Mutating an antibody Fv against a Thermoprotei protein

The target is a phosphomevalonate dehydratase small subunit-like domain-containing protein from Thermoprotei.

Target sequence: MVIKYRIRTIVEGDVEGKGLVINQAVSFLGDLDPKNGVLLGKYLVKDLILFIPYGKGSTVGSYVIYGLKKYGNSPKAIVMSSADAVTITGCILADIPLFDGLPIEFFKKERMIERVRIKDNICEVFE

Starting Fv, numbered sequentially along each chain: VH: QVQLQESGPGLVKPSETLSLTCSISGVSDEIHLDSWIRQSPGKGLEWIGYILVDIFPNYNPSLKSRLTISVDTSKNQFSLKITSVTAADTAVYYCASSIFRGTKSADYWGQGTPVTVSS VL: EIVLTQSPATLSVSPGGRASLSCRASQSIDDDLSWYQQKPGQAPRLVIYGDSNRATDISPRFSGSRSGTDFNLTISRMQSGDFAVYFCQQWFQNPLTFGQGTKLEIK

Folding the sequences together gives this model.
Amino acid sequence: MVIKYRIRTIVEGDVEGKGLVINQAVSFLGDLDPKNGVLLGKYLVKDLILFIPYGKGSTVGSYVIYGLKKYGNSPKAIVMSSADAVTITGCILADIPLFDGLPIEFFKKERMIERVRIKDNICEVFE
Amino acid sequence: QVQLQESGPGLVKPSETLSLTCSISGVSDEIHLDSWIRQSPGKGLEWIGYILVDIFPNYNPSLKSRLTISVDTSKNQFSLKITSVTAADTAVYYCASSIFRGTKSADYWGQGTPVTVSS
Amino acid sequence: EIVLTQSPATLSVSPGGRASLSCRASQSIDDDLSWYQQKPGQAPRLVIYGDSNRATDISPRFSGSRSGTDFNLTISRMQSGDFAVYFCQQWFQNPLTFGQGTKLEIK
């Protein structure tokens, strides 16, 4: 089954790959290890399309996101309900495609998605 | 082991430019955020700004118009300039480096260098 | 900007005693608070980060905690090396700010 969502492009990029949905706010300073590419102490984020409802915490978190690029651990993209300034700045610095506008209900269940495609302000989720 | 050392003139005349350099040794391949902090008698600790090597610096807004932080990666050094100094800029100046690993877990400071602004 | 208010300004504790130092933030800063120790003539030294995590080589006698915007540093079984000035610092947003300090002195 495919569901299409209209999204807003903040940092552009057409992407396709597996998705990971996180069901809680992320503090990039506290929850992300950029050297090892590990989120929340358990998820390898490299090459995934990462769905996070919203960010929180320190403005220094933008540099932690940049660290993903420096260490070669970048996700393919980040998709949010509403992007915050820390995430926007970090993704600009790291050249990570960034989108928002997903309904908060999308993030209610932590899960893997086998195929996601993002193009032309549309996020296609194949579940 | 990571070590930081401040250097520069201890006395600066009013209206001139304060210029300090921090030398870093023992840094691993980890990303680190390089900061300047000052401490004045009676006013405590004040963050001046920080810089990541490949990125624009972030400055304390109260100092931003007079402030430059820059990096020389070939020498493993970063520097501070404050223009148009007054007696209010008299302080002990520290450089510091912070390493991030999902938390701020390591923080290294220089010994501090006193700077007096006096005619 | 975020103001950190430390109390008390000075705290007198007997050796072997227990100290509790307070830092209140003017707004929510999540757990983005660090505690520093500074002895005369020395640079500040990181003691606690992320409100409750001990820095490398810091004795378990040091502990940090948070209730809302109120943060505490507790030092048990006070030793001679623990008498110093303690500062809190927030990393939540720029400008980064420090509290004014608490002097912990021998009673």

All structures and changes in binding described here are computed predictions, not measurements.

Step 1 mutates heavy Asp29 to Leu and heavy Phe100 to Leu. The aspartate forms a salt bridge with target Lys35 and a backbone hydrogen bond to target Tyr71, while the phenylalanine rests on target Leu29 and Val60. Predicted binding is greatly reduced, and the starting design remains the running best. The variant cannot be placed reliably, but losing a charge pair and shrinking a hydrophobic contact could both contribute.

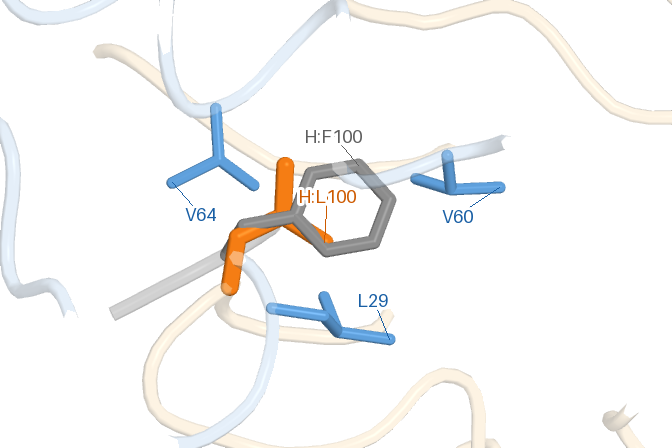
Heavy Phe100 to Leu near target Leu29, Val60 and Val64, with the old side chain gray, the new one orange and target residues blue. Dashes in these pictures mark polar contacts in a single prediction; a bond that most other predictions lack is treated as absent in the text.

Step 2 changes heavy Arg101 to Gln and light Phe92 to Val. The arginine only grazes target Leu32 and Asp33, whereas the phenylalanine covers target Gly57 and pairs its backbone with that of target Thr59. The modelled interaction gets weaker. The new binding geometry is uncertain, though valine may cover the glycine less well than a flat ring does.

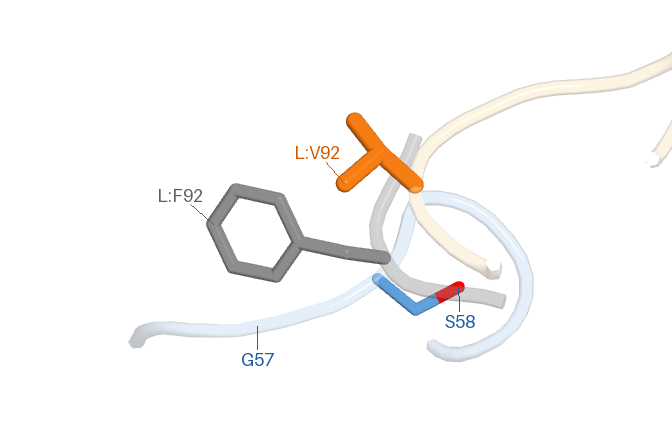
Light Phe92 to Val beside target Gly57 and Ser58.

Step 3 combines heavy Asp29 to Ser with light Gln93 to Phe. The aspartate engages target Lys35 and Tyr71, and the glutamine brushes target Thr59. This pair is expected to hurt binding badly, and no dependable arrangement emerges. As in step 1, the charge facing target Lys35 disappears, a plausible cause that neither step isolates.

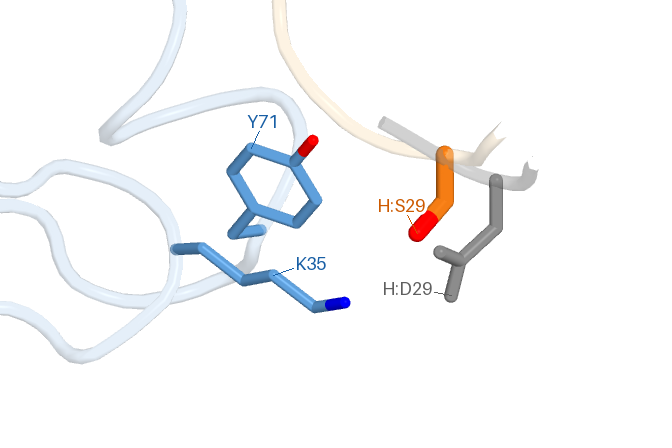
Heavy Asp29 to Ser, overlaid on the earlier pose, with target Lys35 and Tyr71.

Step 4 mutates heavy Leu33 to Phe, Tyr50 to Ser and Ile55 to Tyr. All three original residues lie against target Tyr63, and the isoleucine also reaches target Tyr66 and Leu93. The set is predicted to destabilize the complex severely. Its contacts are unresolved, but adding two rings and removing another probably spoils the fit around this target helix.

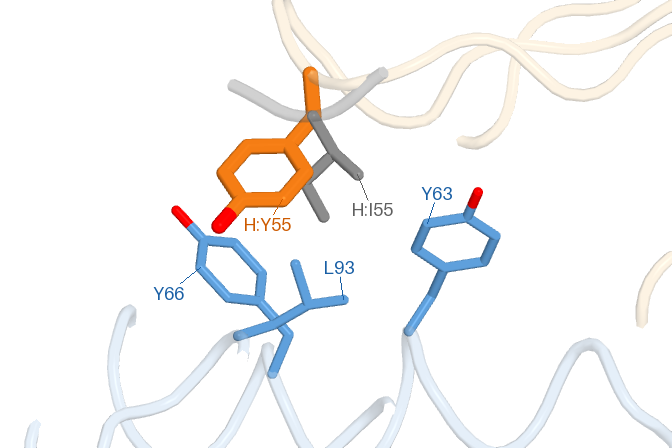
Heavy Ile55 to Tyr, overlaid on the earlier pose, with target Tyr63, Tyr66 and Leu93.

Step 5 changes heavy Leu52 to Ile, light Trp91 to Tyr and light Phe92 to Leu. The leucine contacts target Tyr63 and Tyr66, while the aromatic pair lines target Gly57 to Thr59, making backbone hydrogen bonds. Predicted binding falls sharply, with no trustworthy model of the complex. Smaller light-chain residues may support that backbone pairing poorly, although the heavy mutation could also matter.

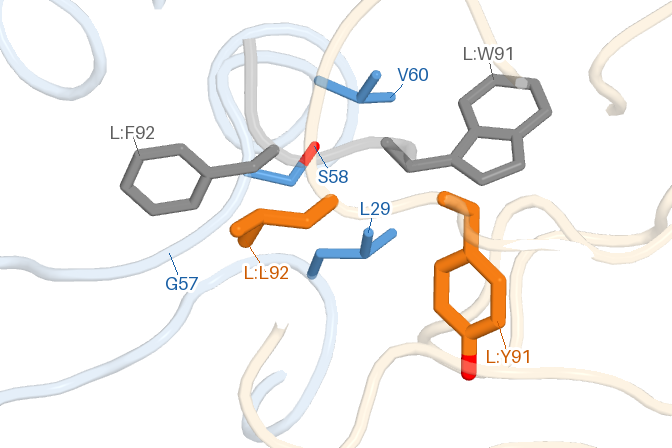
Light Trp91 to Tyr and Phe92 to Leu with target Leu29, Gly57, Ser58 and Val60.

Step 6 mutates heavy Leu52 to Val, heavy Ile55 to Val and light Gln93 to Asp. Both heavy residues touch target Tyr63 and Tyr66, the isoleucine also meets target Leu93, and the glutamine skims target Thr59. Predicted binding is improved, making this the running best. The replacements keep those contacts, while heavy Leu33 moves from target Tyr63 to Val60. Shorter hydrophobic side chains may let the helix settle more comfortably, but no single mutation can be credited.

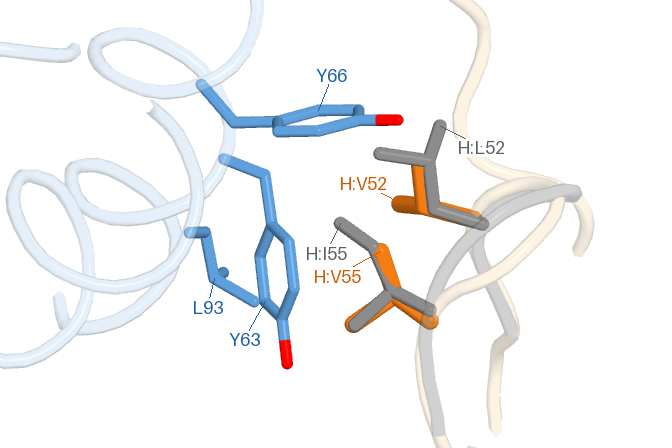
Heavy Leu52 to Val and Ile55 to Val against target Tyr63, Tyr66 and Leu93.

Step 7 pairs heavy Gly102 to Leu with light Asp30 to Leu. The glycine shares a backbone hydrogen bond with target Leu32, and the aspartate sits at the edge of target Lys56 and Gly57. The modelled interaction gets much weaker. The heavy leucine now touches target Asp31, Leu32 and Asp33 without that bond, and the light leucine meets target Lys56. Greasy side chains probably suit these charged loops poorly.

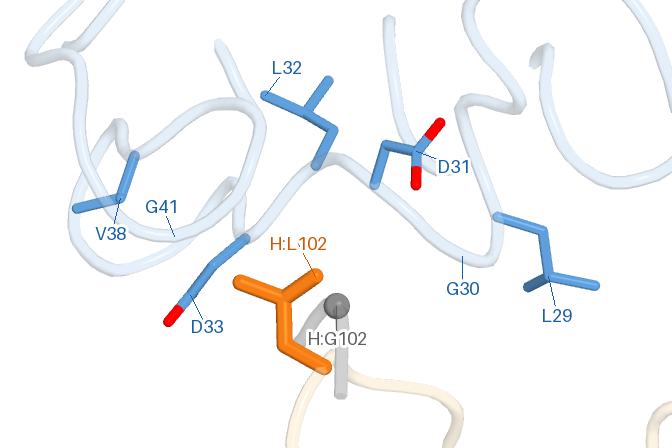
Heavy Gly102 to Leu beside the target loop spanning Leu29 to Asp33.

Step 8 changes heavy Ile31 to Leu and heavy Ser105 to Ala. The isoleucine leans on target Lys70 and Tyr71, its backbone bonding to the latter; the serine has no lasting target contact. The mutations are predicted to stabilize the complex, and both join the running best. Leucine keeps those interactions and adds target Tyr66, perhaps because it branches farther from the backbone. The alanine stays off the target, though it could act indirectly.

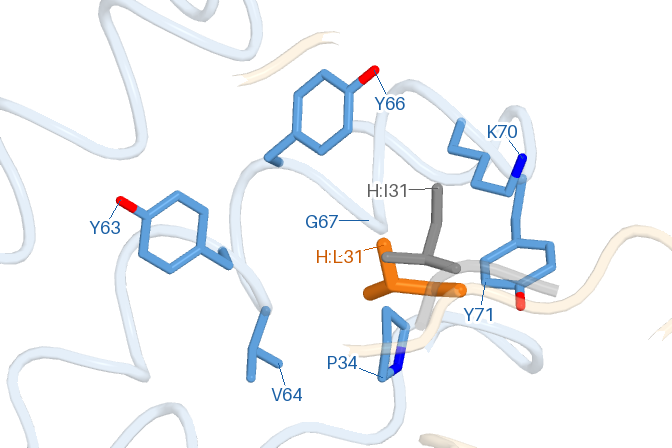
Heavy Ile31 to Leu among target residues including Tyr66, Lys70 and Tyr71.

Step 9 mutates light Asp30 to Gly and light Asp32 to Leu. These aspartates hydrogen bond to the backbone of target Gly57 and Ser58, respectively. Predicted binding is greatly reduced. Glycine makes no persistent contact, and leucine merely rests on target Ser58. The likely cost is leaving the target backbone without these polar partners.

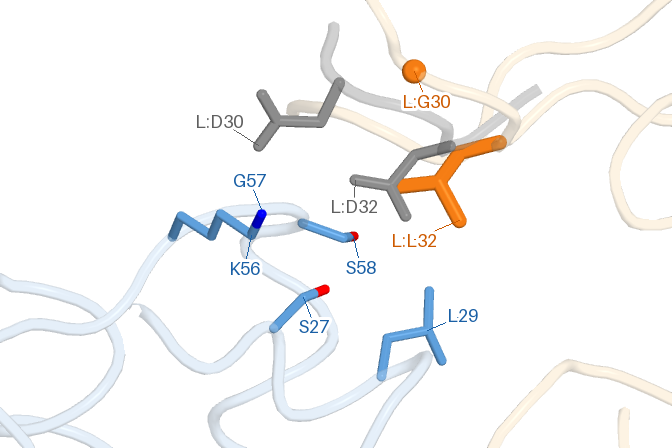
Light Asp30 to Gly and Asp32 to Leu near target Lys56, Gly57 and Ser58.

Step 10 combines heavy Leu31 to Val with light Asp32 to Tyr. The leucine spans target Tyr66, Lys70 and Tyr71, and the aspartate bonds to the backbone of target Ser58. The combination is expected to hurt considerably. Valine retains only target Tyr71. Tyrosine bonds to target Ser27 and covers Leu29, Gly57 and Ser58, but the aspartate's bond is gone, and light Phe92 switches its backbone bond from target Thr59 to Ser58. Shorter reach and disturbed loop pairing may each contribute.

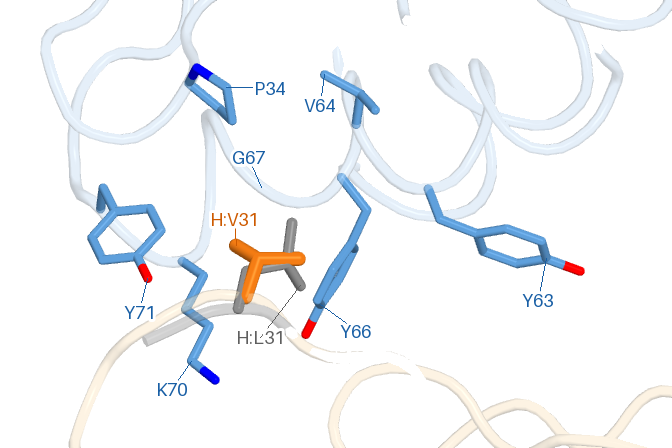
Heavy Leu31 to Val with target residues including Tyr66, Lys70 and Tyr71.

Step 11 changes heavy Glu30 to Tyr and light Asp30 to Gln. The glutamate forms a salt bridge with target Lys35, and the aspartate bonds to the backbone of target Gly57. The modelled interaction weakens sharply. Tyrosine simply lies against target Lys35, glutamine preserves the bond while touching target Lys56, and heavy Val55 loses target Leu93. Removing negative charges near these lysines is a plausible explanation.

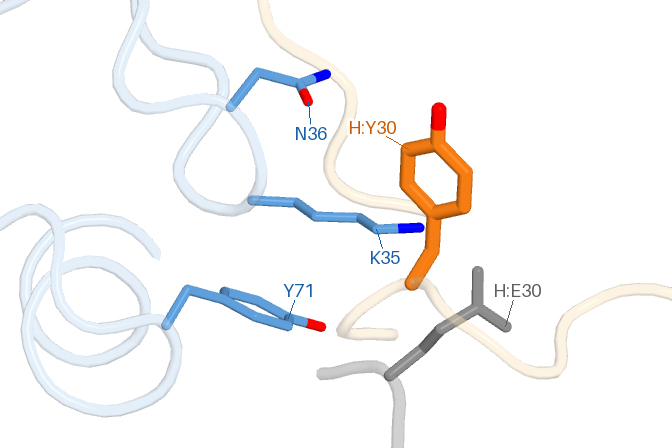
Heavy Glu30 to Tyr near target Lys35, Asn36 and Tyr71.

Step 12 mutates heavy Gly102 to Lys and light Trp91 to Gln. The glycine now only brushes target Asp33, while the tryptophan's backbone bonds to target Ser58. The pair is predicted to destabilize the complex greatly, leaving its geometry unclear. Lysine may crowd a turn suited to glycine, and glutamine lacks the tryptophan's broad ring.

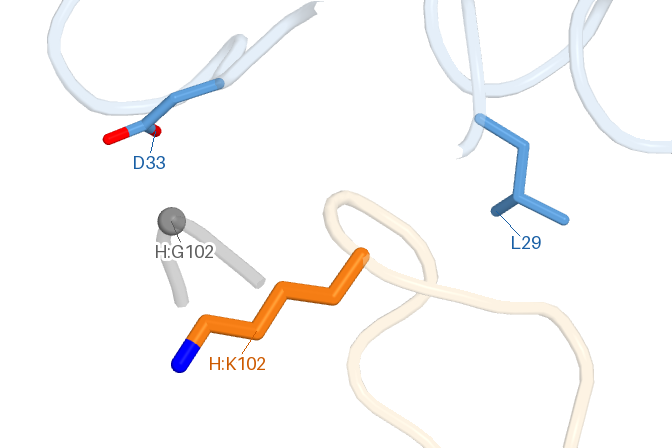
Heavy Gly102 to Lys, overlaid on the earlier pose, with target Leu29 and Asp33.

Step 13 changes heavy Val53 to Asp and heavy Ser98 to Leu. The valine hardly reaches target Tyr66, and the serine has no regular target partner. The mutations are expected to help, and the running best takes both. Aspartate lies against target Tyr66 and Lys70, hydrogen bonding to the first and forming a salt bridge with the second, while leucine stays off the target. The Fv shifts: heavy Tyr50 bonds to target Tyr63 and heavy Phe56 meets target Tyr66, but heavy Glu30 loses its salt bridge. The new polar contacts probably outweigh that loss, although the leucine may contribute indirectly.

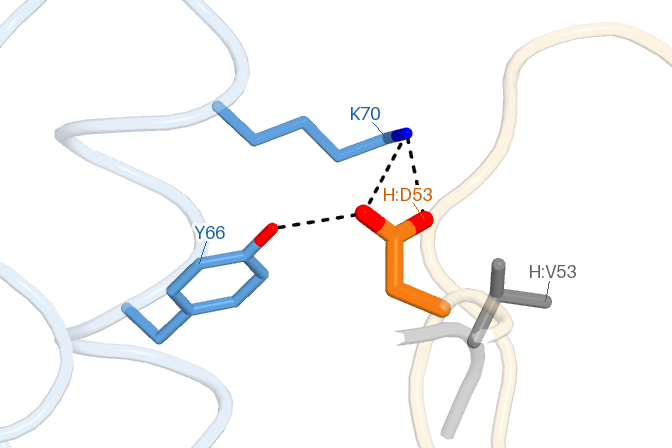
Heavy Val53 to Asp beside target Tyr66 and Lys70.

Step 14 mutates heavy Gly102 to Asp and heavy Thr103 to Gly. The glycine skims target Leu32 to Pro34, while the threonine pairs its backbone with target Gly30 and contacts Leu32 and Asp33. Predicted binding drops steeply. Neither replacement holds onto the target, and light Asp32 and Trp91 lose hydrogen bonds to target Ser58 and Thr59, respectively. Repulsion from target Asp33 and a floppier heavy loop are both possible causes.

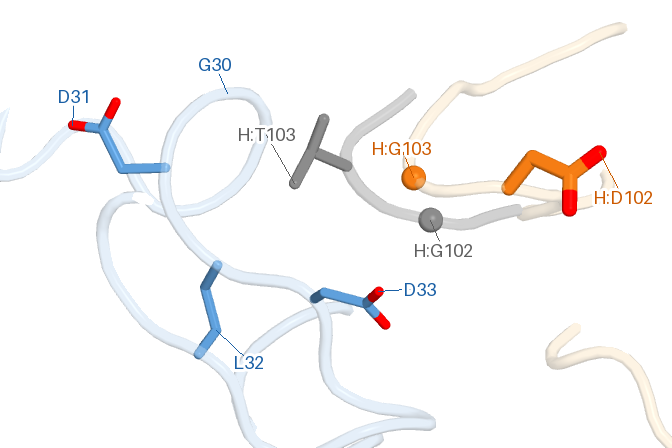
Heavy Gly102 to Asp and Thr103 to Gly along target Gly30 to Asp33.

Step 15 changes heavy Phe56 to Val and heavy Ala106 to Val. The phenylalanine rests on target Tyr66 and Leu93; the alanine has no stable target contact. Predicted binding is essentially unchanged, so the running best stays as it is. Neither new valine engages the target, but heavy Val52 and Val55 pick up target Tyr66, which may compensate for the missing ring.

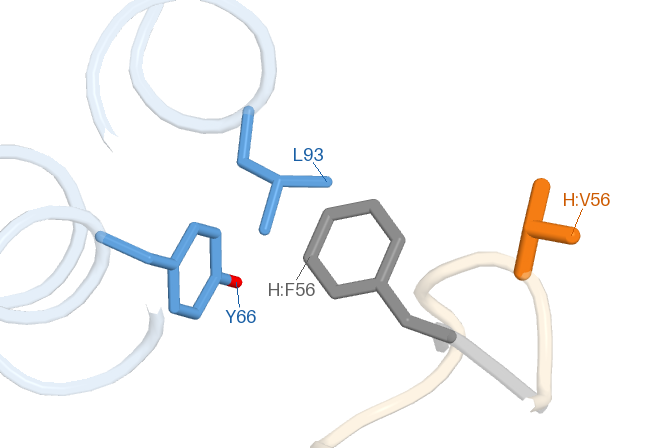
Heavy Phe56 to Val near target Tyr66 and Leu93.

The best design overall comes from step 13, with predicted binding greatly improved over the start and a confidently modelled interface. It carries heavy Ile31 to Leu, Leu52 to Val, Val53 to Asp, Ile55 to Val, Ser98 to Leu and Ser105 to Ala, plus light Gln93 to Asp.

Final Fv: VH: QVQLQESGPGLVKPSETLSLTCSISGVSDELHLDSWIRQSPGKGLEWIGYIVDDVFPNYNPSLKSRLTISVDTSKNQFSLKITSVTAADTAVYYCASLIFRGTKAADYWGQGTPVTVSS VL: EIVLTQSPATLSVSPGGRASLSCRASQSIDDDLSWYQQKPGQAPRLVIYGDSNRATDISPRFSGSRSGTDFNLTISRMQSGDFAVYFCQQWFDNPLTFGQGTKLEIK

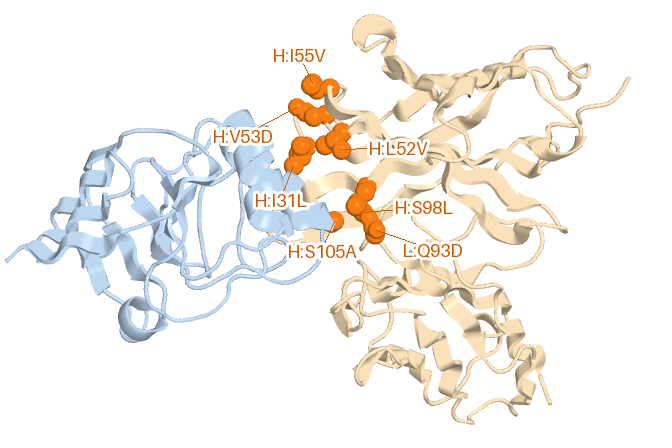
The final complex, with the target pale blue, the Fv pale orange and side chains that differ from the start as orange spheres.

Against the target helix bearing Tyr63, Tyr66, Lys70 and Tyr71, the predictions favor modest aliphatic side chains: leucine at heavy 31 and 33, and valine at heavy 52 and 55. Beside them, heavy Tyr50 and Asp53 supply polar partners, and heavy Asp29 answers target Lys35. Along the target loop from Leu29 to Asp33, they favor aromatic heavy Phe100, tiny Gly102 and backbone-pairing Thr103. Around target Gly57 to Val60, they favor aspartates at light 30 and 32 and large aromatics at light 91 and 92, whereas the ring at heavy 56, over by the helix, appears dispensable. Because mutations always come in groups, these preferences are inferences. The predictions argue against removing the contacting acids, enlarging heavy Gly102, or trading hydrogen bonds to the target backbone for hydrophobic bulk.